Biochemist: The target is an NlpC/P60 domain-containing protein from Herbaspirillum: MSRLRELNRYVGRRYDPASFDCADLAVLLQRDLFGKKIVMPTHRARRLAPAAAIERYRAELGRPIERHEIQDGDVVLICSDFIHIGTLFHVNGAWCVLHNSRSLGGVWLHRLSDLPALNLFIEGYYRWN

The starting minibinder is: MSIFITFEVPKENADKVQKLITKIIKSPEGKKLIHLAMMQVVDDDGDGEDVRILVYVKLKKKR

Co-folded model of the target and the binder:
């Protein structure tokens, strides 16, 4: 079955700071698509300044990995006016991020190569424990 | 101010609706008012008659 059709079921869900932020999507995807339970303290990172938020995410994500090591289900940490995480998928010959973006109002599937045009910049890649 | 809209349209109309929305966004009036626009077409069922067109628009702040 097409991976794209599985991912499209999440696209368009609206961002909600109280009930459905970037970490909530990451938890949901790991459970639904990989059968894996991860825990993130979603509410604490939302209130931090960008530099502190990056430090908090780095402490709570899995091990850092290099771009050439990424696999489906790995994490990308994205920096902009807001700091958030997304989940990586190889789709139709390109690496994409499925992410719930506060700045974009909800869940989108974007090619990594398209992120700079949206003022979204990759800090690094991580693998869940 | 931002606007998030979902259109459910027949698959055969999706291209025309996308083109119409793009024309509005890229118009002189659209360029004056819009800070950021994002659009995706989503086919949830694959064999259904309809698709979703998702549109997110963030308007420029008044200065």
């Amino acid at each position: 079955m097409s991976r794209l059709r599985e991912l499209n079921r999440y696209v368009g869900r609206r961002y909600d700071p109280a009930s459905f932020d970037c970490a909530d999507l990451a938890v949901l995807l790991q459970r639904d698509l990989f059968g894996k339970k991860i825990v993130m303290p979603t509410h604490r990172a939302r209130r931090l300044a960008p530099a502190a938020a990056i430090e908090r995410y780095r402490a709570e994500l899995g091990r850092p990995i290099e771009r050439h090591e990424i696999q489906d289900g790995d994490v990308v940490l994205i920096c902009s006016d807001f700091i958030h995480i997304g989940t990586l998928f190889h789709v139709n010959g390109a690496w994409c991020v499925l992410h719930n973006s506060r700045s974009l109002g909800g869940v989108w599937l974007h090619r990594l190569s398209d992120l700079p045009a949206l003022n979204l910049f990759i800090e690094g890649y991580y693998r869940w424990n | 101010m931002s606007i998030f809209i979902t259109f459910e349209v027949p698959k055969e109309n999706a291209d025309k609706v996308q083109k119409l929305i793009t024309k509005i966004i890229k118009s002189p009036e659209g360029k004056k008012l819009i800070h950021l626009a994002m659009m995706q077409v989503v086919d949830d069922d694959g064999d259904g008659e309809d698709v979703r067109i998702l549109v997110y628009v963030k308007l420029k702040k008044k200065r």

Structural biologist: All structures and outcomes here are computed, with no experimental measurement behind them.

Biochemist: Suppose the binder carries p.Thr6Gln, p.Gly46Tyr and p.Tyr56Phe. Does it become a poorer binder?

Structural biologist: No, it is predicted to be a better one, and becomes the current lead. The starting design has no reliable placement on the target. Now Gln6, on the first strand, hydrogen-bonds to the backbone of target Gly12, loop residue Tyr46 grazes target Arg5, and third-strand Phe56 rests against target Leu104 and Trp108. Dropping the hydroxyl may suit that hydrophobic patch, but no single edit can take the credit.

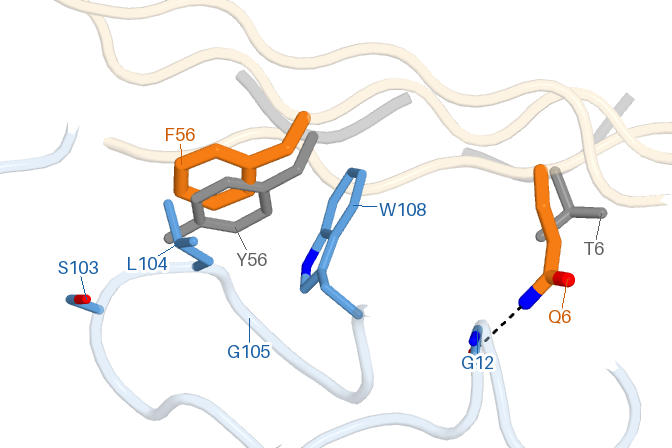
Binder edits p.Tyr56Phe and p.Thr6Gln, old side chains gray and new ones orange, with target Gly12, Leu104 and Trp108 in blue. Only one of the repeated predictions is pictured each time, with dashes for its possible hydrogen bonds; the discussion ignores those that don't recur across predictions.

Biochemist: Is p.Leu54Val a neutral change for binding?

Structural biologist: No, it's predicted to be beneficial, so it stays. On the third strand, Leu54 touches target Val11, Gly12 and Trp108; valine keeps Gly12 and Trp108. The contacts alone don't explain the gain, though valine's preference for strands may help.

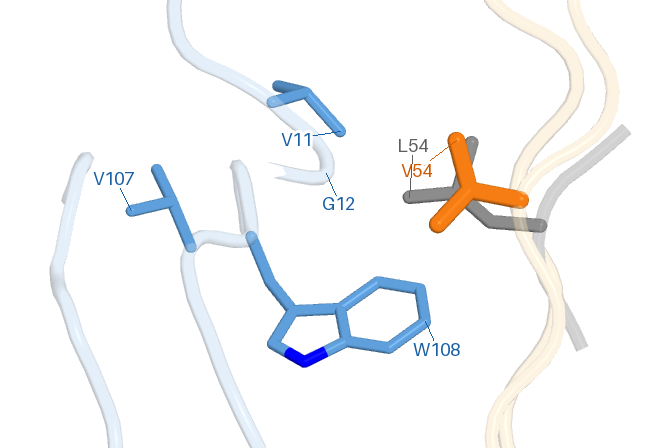
Binder edit p.Leu54Val with target Val11, Gly12 and Trp108.

Biochemist: True or false: a variant with p.Phe4Tyr, p.Met38Gln and p.Lys58Arg outperforms the current lead.

Structural biologist: False, it is expected to underperform badly. First-strand Tyr4 keeps phenylalanine's packing but loses its backbone hydrogen bond to target Arg14. Second-strand Gln38 gains a hydrogen bond to target His110 while leaving target Leu118, and Arg58 bonds to the backbone of target Ser103, which lysine only brushes. Elsewhere, binder Asp43 loses its salt bridge to target Arg5. The losses may outweigh the new bonds.

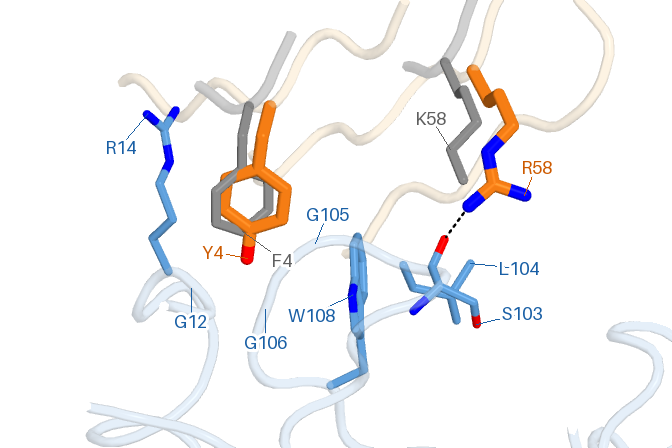
Binder edits p.Phe4Tyr and p.Lys58Arg with target Arg14, Ser103 and Trp108.

Biochemist: Any binding penalty from p.Val42Gln, p.Asp45Asn and p.Phe56Leu?

Structural biologist: Yes, a large predicted penalty, with no dependable pose. In the current lead, Val42 sits against target Asn8 and Val11, Asp45 skims target Arg5, and Phe56 covers target Leu104, Gly105 and Trp108. Losing that aromatic ring is one possible cause.

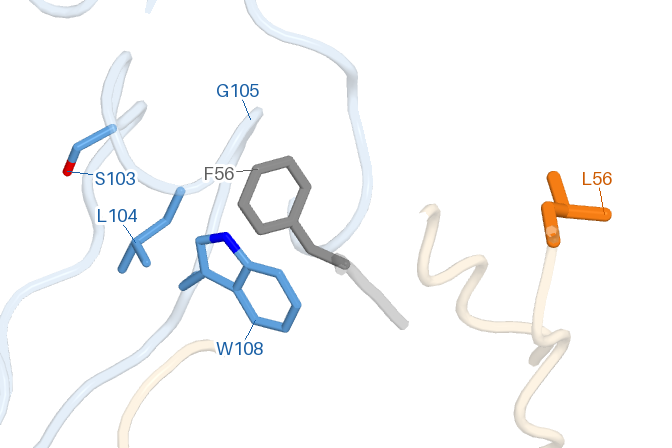
Binder edit p.Phe56Leu, overlaid on the earlier pose, with target Leu104, Gly105 and Trp108.

Biochemist: Say what p.Gln40Arg, p.Tyr46Met and p.Val54Ala do to the interaction.

Structural biologist: They loosen it greatly in the prediction, leaving the placement uncertain. Second-strand Gln40 ordinarily lies against target Trp108 and hydrogen-bonds to the backbone of target Leu109, while binder Tyr46 hardly reaches target Arg9. Arginine may be too long to preserve that bond, and alanine too small to replace valine against target Gly12 and Trp108.

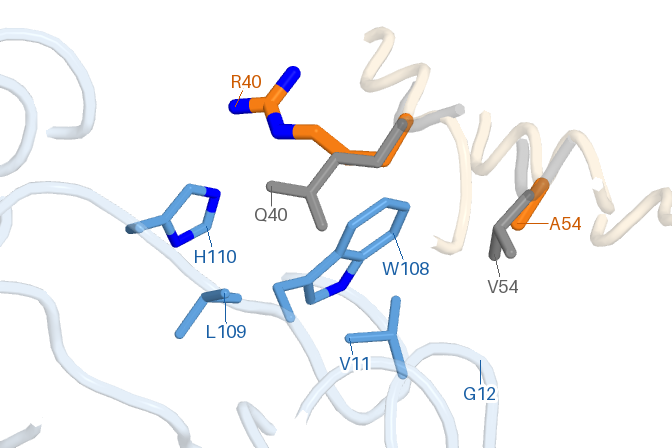
Binder edits p.Gln40Arg and p.Val54Ala, overlaid on the earlier pose, with target Gly12, Trp108 and Leu109.

Biochemist: Can you tell me whether p.Gln40Val, p.Asp43Lys and p.Phe56Met improve or worsen binding?

Structural biologist: They worsen predicted binding sharply, and no convincing pose emerges. Valine cannot make Gln40's side-chain hydrogen bond, and methionine lacks Phe56's flat ring. Lysine puts a positive charge where loop residue Asp43 pairs with target Arg5, so repulsion may contribute too.

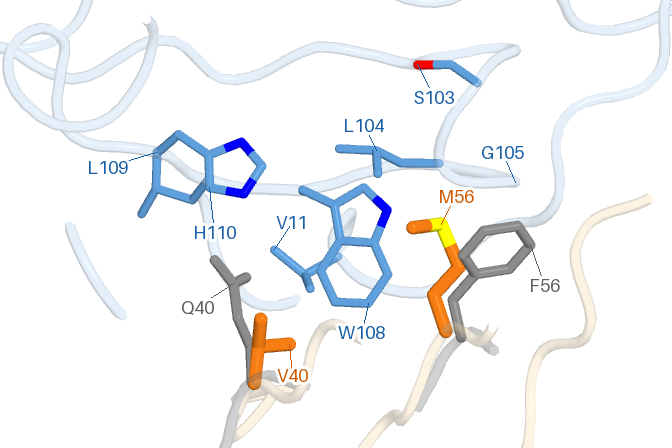
Binder edits p.Phe56Met and p.Gln40Val, overlaid on the earlier pose, with target Leu104, Trp108 and Leu109.

Biochemist: Suppose p.Phe4Leu, p.Leu36Met and p.Arg52Glu are present. Is this a poorer binder?

Structural biologist: Yes, a far poorer one as modelled, without a trustworthy pose. In the current lead, Phe4 nestles among target Gly12, Arg14, Gly105, Gly106 and Trp108, Leu36 touches target Leu104, and Arg52 hydrogen-bonds to the backbone of target Asn8 and Val11. Glutamate cannot donate those bonds, and leucine may cover the glycine-rich surface less well.

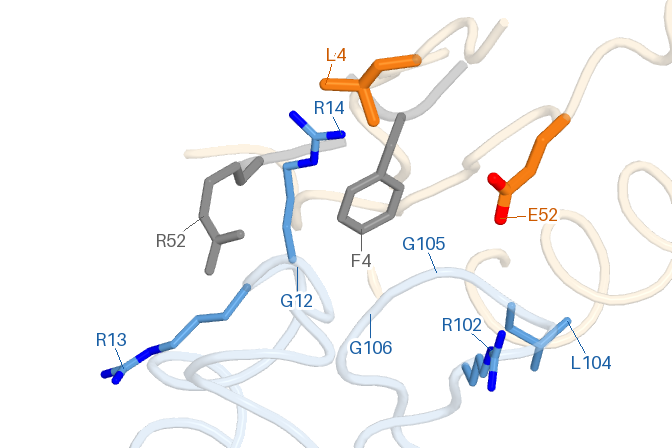
Binder edits p.Phe4Leu and p.Arg52Glu with target Gly12, Arg14 and Gly105.

Biochemist: Is combining p.Met38Val, p.Val42Ala and p.Phe56Ile neutral?

Structural biologist: No, it's predicted to be highly detrimental, and the docking becomes unreliable. Binder Met38 reaches target Trp108, His110 and Leu118, and Phe56 also meets that tryptophan. Shortening both, while trimming Val42 beside target Asn8 and Val11, may remove too much packing at once.

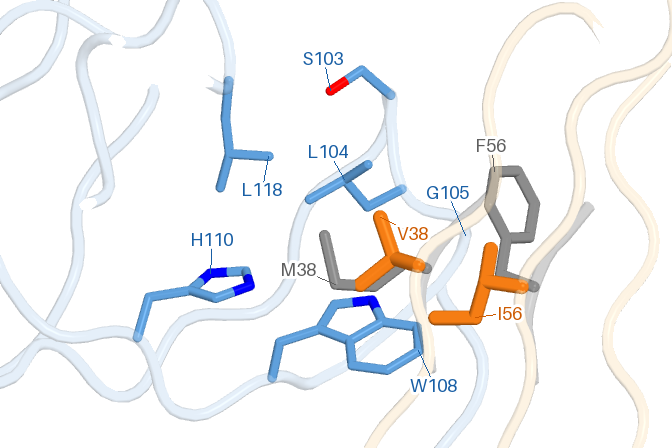
Binder edits p.Phe56Ile and p.Met38Val, overlaid on the earlier pose, with target Trp108, His110 and Leu118.

Biochemist: True or false: the p.Asp45Tyr variant beats the current lead.

Structural biologist: False, it is predicted to fall far behind, with no settled pose. Binder Asp45 only skims target Arg5, so direct contact hardly explains this. Its acidic loop may need the charge near that arginine, or need aspartate to hold its shape.

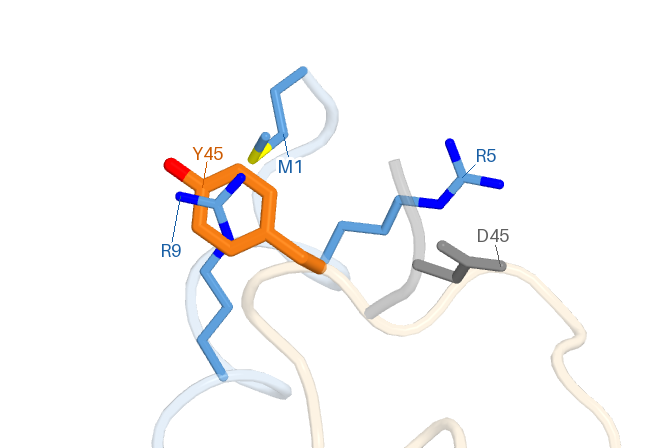
Binder edit p.Asp45Tyr, overlaid on the earlier pose, with target Met1, Arg5 and Arg9.

Biochemist: Any penalty from p.Gln6Leu, p.Tyr46Gln and p.Lys58Gln?

Structural biologist: Yes, a heavy one in the prediction. Leu6 cannot keep glutamine's hydrogen bond to the backbone of target Gly12, and Gln58 gives up a faint contact with target Ser103. Gln46 swaps a glancing touch on target Arg9 for packing against target Arg5. The missing hydrogen bond is a plausible cause, though it isn't isolated.

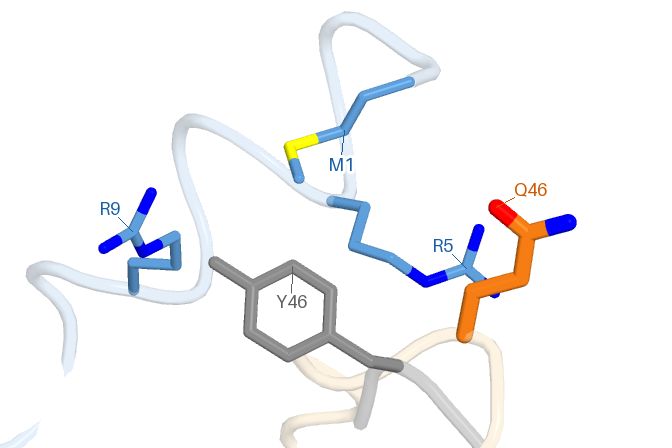
Binder edit p.Tyr46Gln with target Met1, Arg5 and Arg9.

Biochemist: Say what p.Phe4Met, p.Gln6Asn and p.Asp43Glu do to the interaction.

Structural biologist: They loosen the modelled interaction severely, leaving no clear binding mode. Methionine removes Phe4's ring, asparagine shortens the amide that reaches target Gly12, and glutamate lengthens the acid paired with target Arg5. The latter edits preserve chemistry, so reach may matter, but losing the ring could be enough.

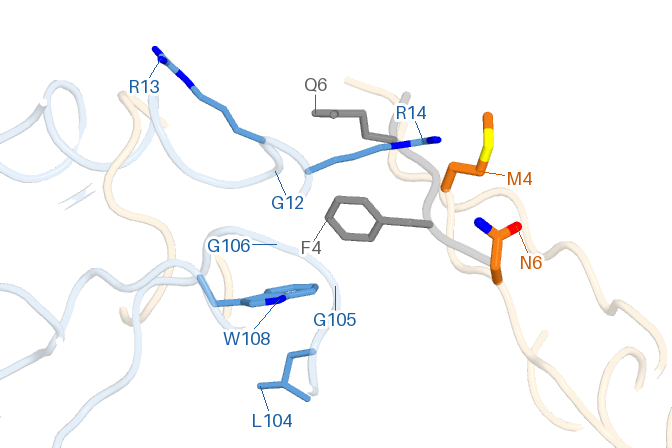
Binder edits p.Phe4Met and p.Gln6Asn, overlaid on the earlier pose, with target Gly12, Arg14 and Trp108.

Biochemist: Do p.Met38Ile, p.Asp44Tyr and p.Val54Lys improve or worsen binding?

Structural biologist: They worsen computed binding greatly, and the binder finds no secure position. Isoleucine replaces flexible Met38 with a branched side chain, and tyrosine removes a loop acid lying against target Asn8 and Arg9. Lysine brings a charge to where Val54 meets target Gly12 and Trp108, probably a costly place to bury one.

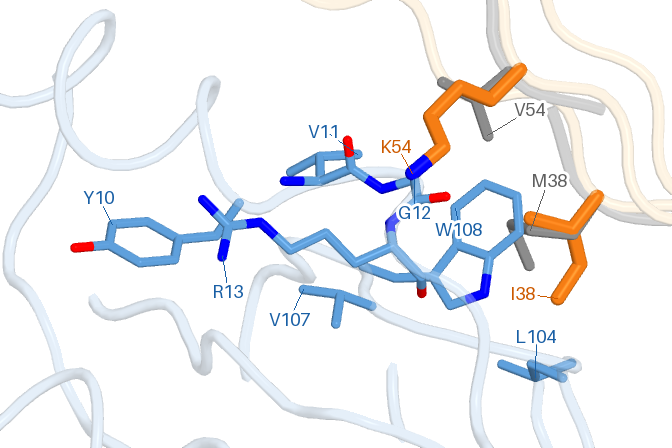
Binder edits p.Met38Ile and p.Val54Lys, overlaid on the earlier pose, with target Val11, Gly12 and Trp108.

Biochemist: Suppose p.Tyr46Glu is present. Does the binder become poorer?

Structural biologist: No, it is predicted to be better, and this becomes the current lead. Where tyrosine hardly reaches target Arg9, Glu46 lies against target Met1 and Arg5 and hydrogen-bonds to that methionine's backbone. Another acid plausibly suits this arginine-bearing stretch, although Glu46 shows no salt bridge.

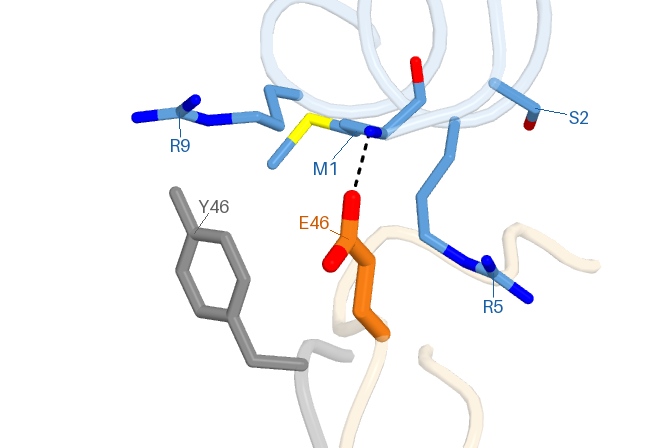
Binder edit p.Tyr46Glu with target Met1, Arg5 and Arg9.

Biochemist: Are p.Met38Asp, p.Val42Ala and p.Gly48Ala neutral together?

Structural biologist: No, they're computed to be beneficial, and all carry forward. Asp38 keeps methionine's contacts with target Trp108 and Leu118 and hydrogen-bonds to target His110. Ala42 still meets target Asn8 and Val11, while loop position 48 makes no lasting contact either way. Binder Gln40 also gains target Val11, and binder Lys58 loses a hydrogen bond to the backbone of target Ser103. The histidine bond may help, but Gln38 makes one in a losing variant, and Ala42 appears in another, so the credit remains unassigned.

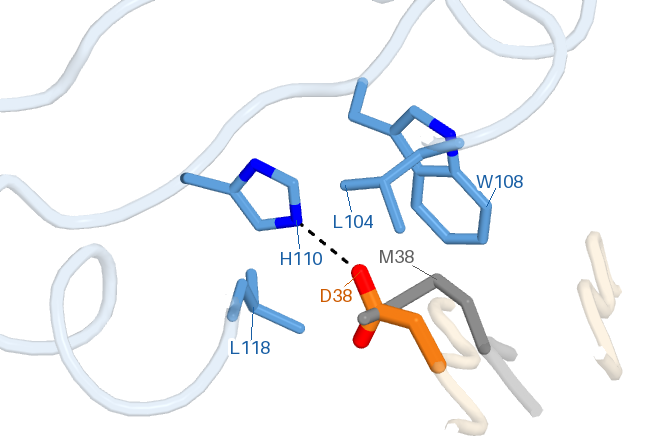
Binder edit p.Met38Asp with target Trp108, His110 and Leu118.

Biochemist: True or false: a variant with p.Ile5Thr, p.Asp15Gln and p.Lys23Asp outperforms the current lead.

Structural biologist: True, it is expected to, and it takes over as the current lead. Position 5 is on the binder's first strand, and 15 and 23 are on its first helix; none touches the target consistently, before or after. Binder Gln40 gains packing against target Leu109, but any effect seems indirect, and the contacts leave it largely unexplained.

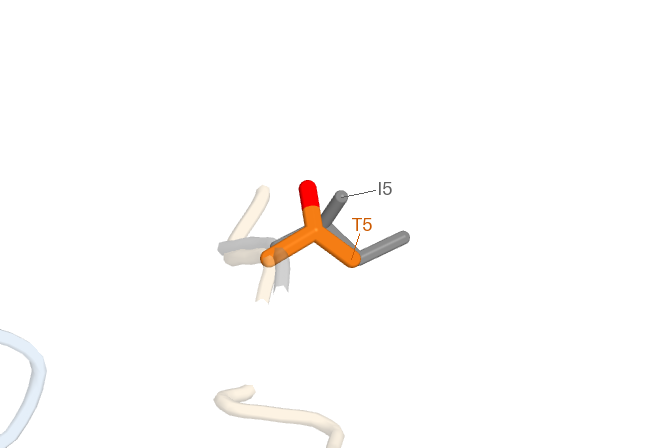
Binder edit p.Ile5Thr, with no target residue near enough to draw.

Biochemist: Any binding penalty from p.Phe4Gln, p.Gln6Ser and p.Leu36Phe?

Structural biologist: Yes, a steep predicted one. Gln4 keeps the backbone hydrogen bond to target Arg14 and adds a bond to target Gly12, but phenylalanine's broad packing shrinks to target Gly105. Ser6 loses glutamine's hold on target Gly12. Second-strand Phe36 adds target Leu104 to its Leu118 contact, while binder Asp38 loses Leu118. The additions apparently cannot replace what the first strand gives up.

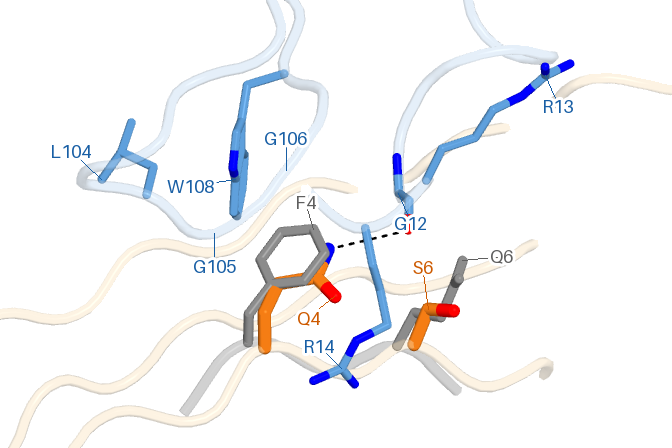
Binder edits p.Phe4Gln and p.Gln6Ser with target Gly12, Arg14 and Gly105.

Biochemist: Say what p.Gln40Leu, p.Val54Ile and p.Phe56Arg do to the interaction.

Structural biologist: They loosen it drastically as modelled, leaving no credible pose. Each replaced residue touches target Trp108. Leucine forfeits Gln40's bond to target Leu109, isoleucine adds bulk beside target Gly12, and arginine brings charge to the hydrophobic patch at target Leu104. Any of these could contribute.

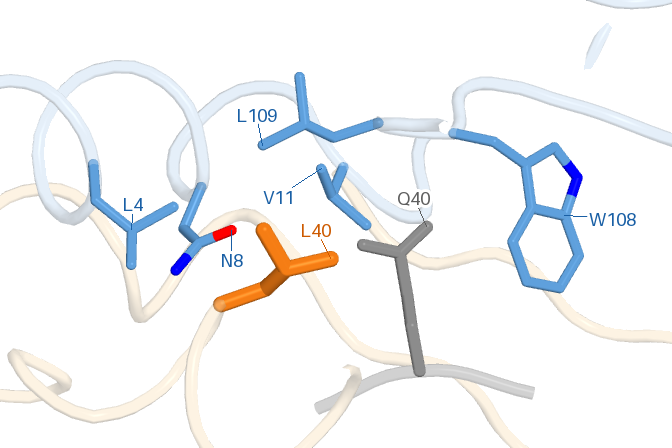
Binder edit p.Gln40Leu, overlaid on the earlier pose, with target Val11, Trp108 and Leu109.

Biochemist: Which design is best overall?

Structural biologist: The one carrying p.Ile5Thr, p.Thr6Gln, p.Asp15Gln, p.Lys23Asp, p.Met38Asp, p.Val42Ala, p.Gly46Glu, p.Gly48Ala, p.Leu54Val and p.Tyr56Phe. Its interface is confidently modelled, and it is predicted to bind far better than the start. Its sequence is: MSIFTQFEVPKENAQKVQKLITDIIKSPEGKKLIHLADMQVADDDEDAEDVRIVVFVKLKKKR

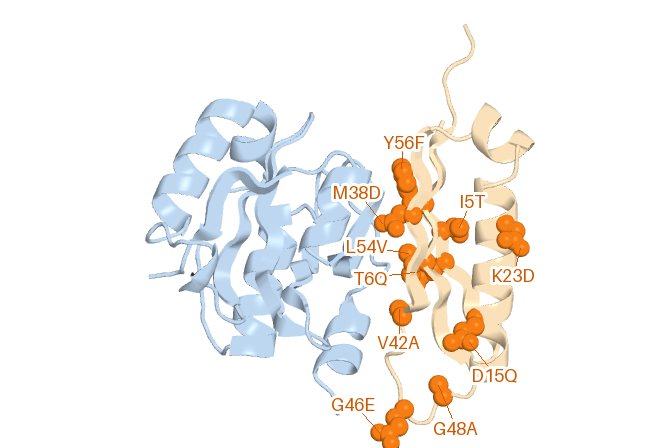
The whole final complex, target pale blue and binder pale orange, with side chains that differ from the start as orange spheres.

Biochemist: What does this target want from a binder?

Structural biologist: The predictions favor a sheet that covers target Trp108 and the nearby glycines and Leu104, using phenylalanines at binder positions 4 and 56 and a compact valine at 54. Around these, they favor side chains that hydrogen-bond to the target's backbone: Gln6 to target Gly12, Gln40 to target Leu109, and Arg52 to target Asn8 and Val11. Binder Asp38 bonds to target His110, with Leu36 and Ala42 adding nonpolar packing. They also favor an acidic loop at binder positions 43 to 46, facing target Arg5 and Arg9, with Asp43 supplying the salt bridge.

They disfavor variants that replace either phenylalanine, disturb those hydrogen-bond donors, put positive charge beside target Trp108, or swap loop aspartates for tyrosine or lysine. Most of that evidence comes from combined edits; only valine over leucine at 54, glutamate over tyrosine at 46 and aspartate over tyrosine at 45 rest on single edits.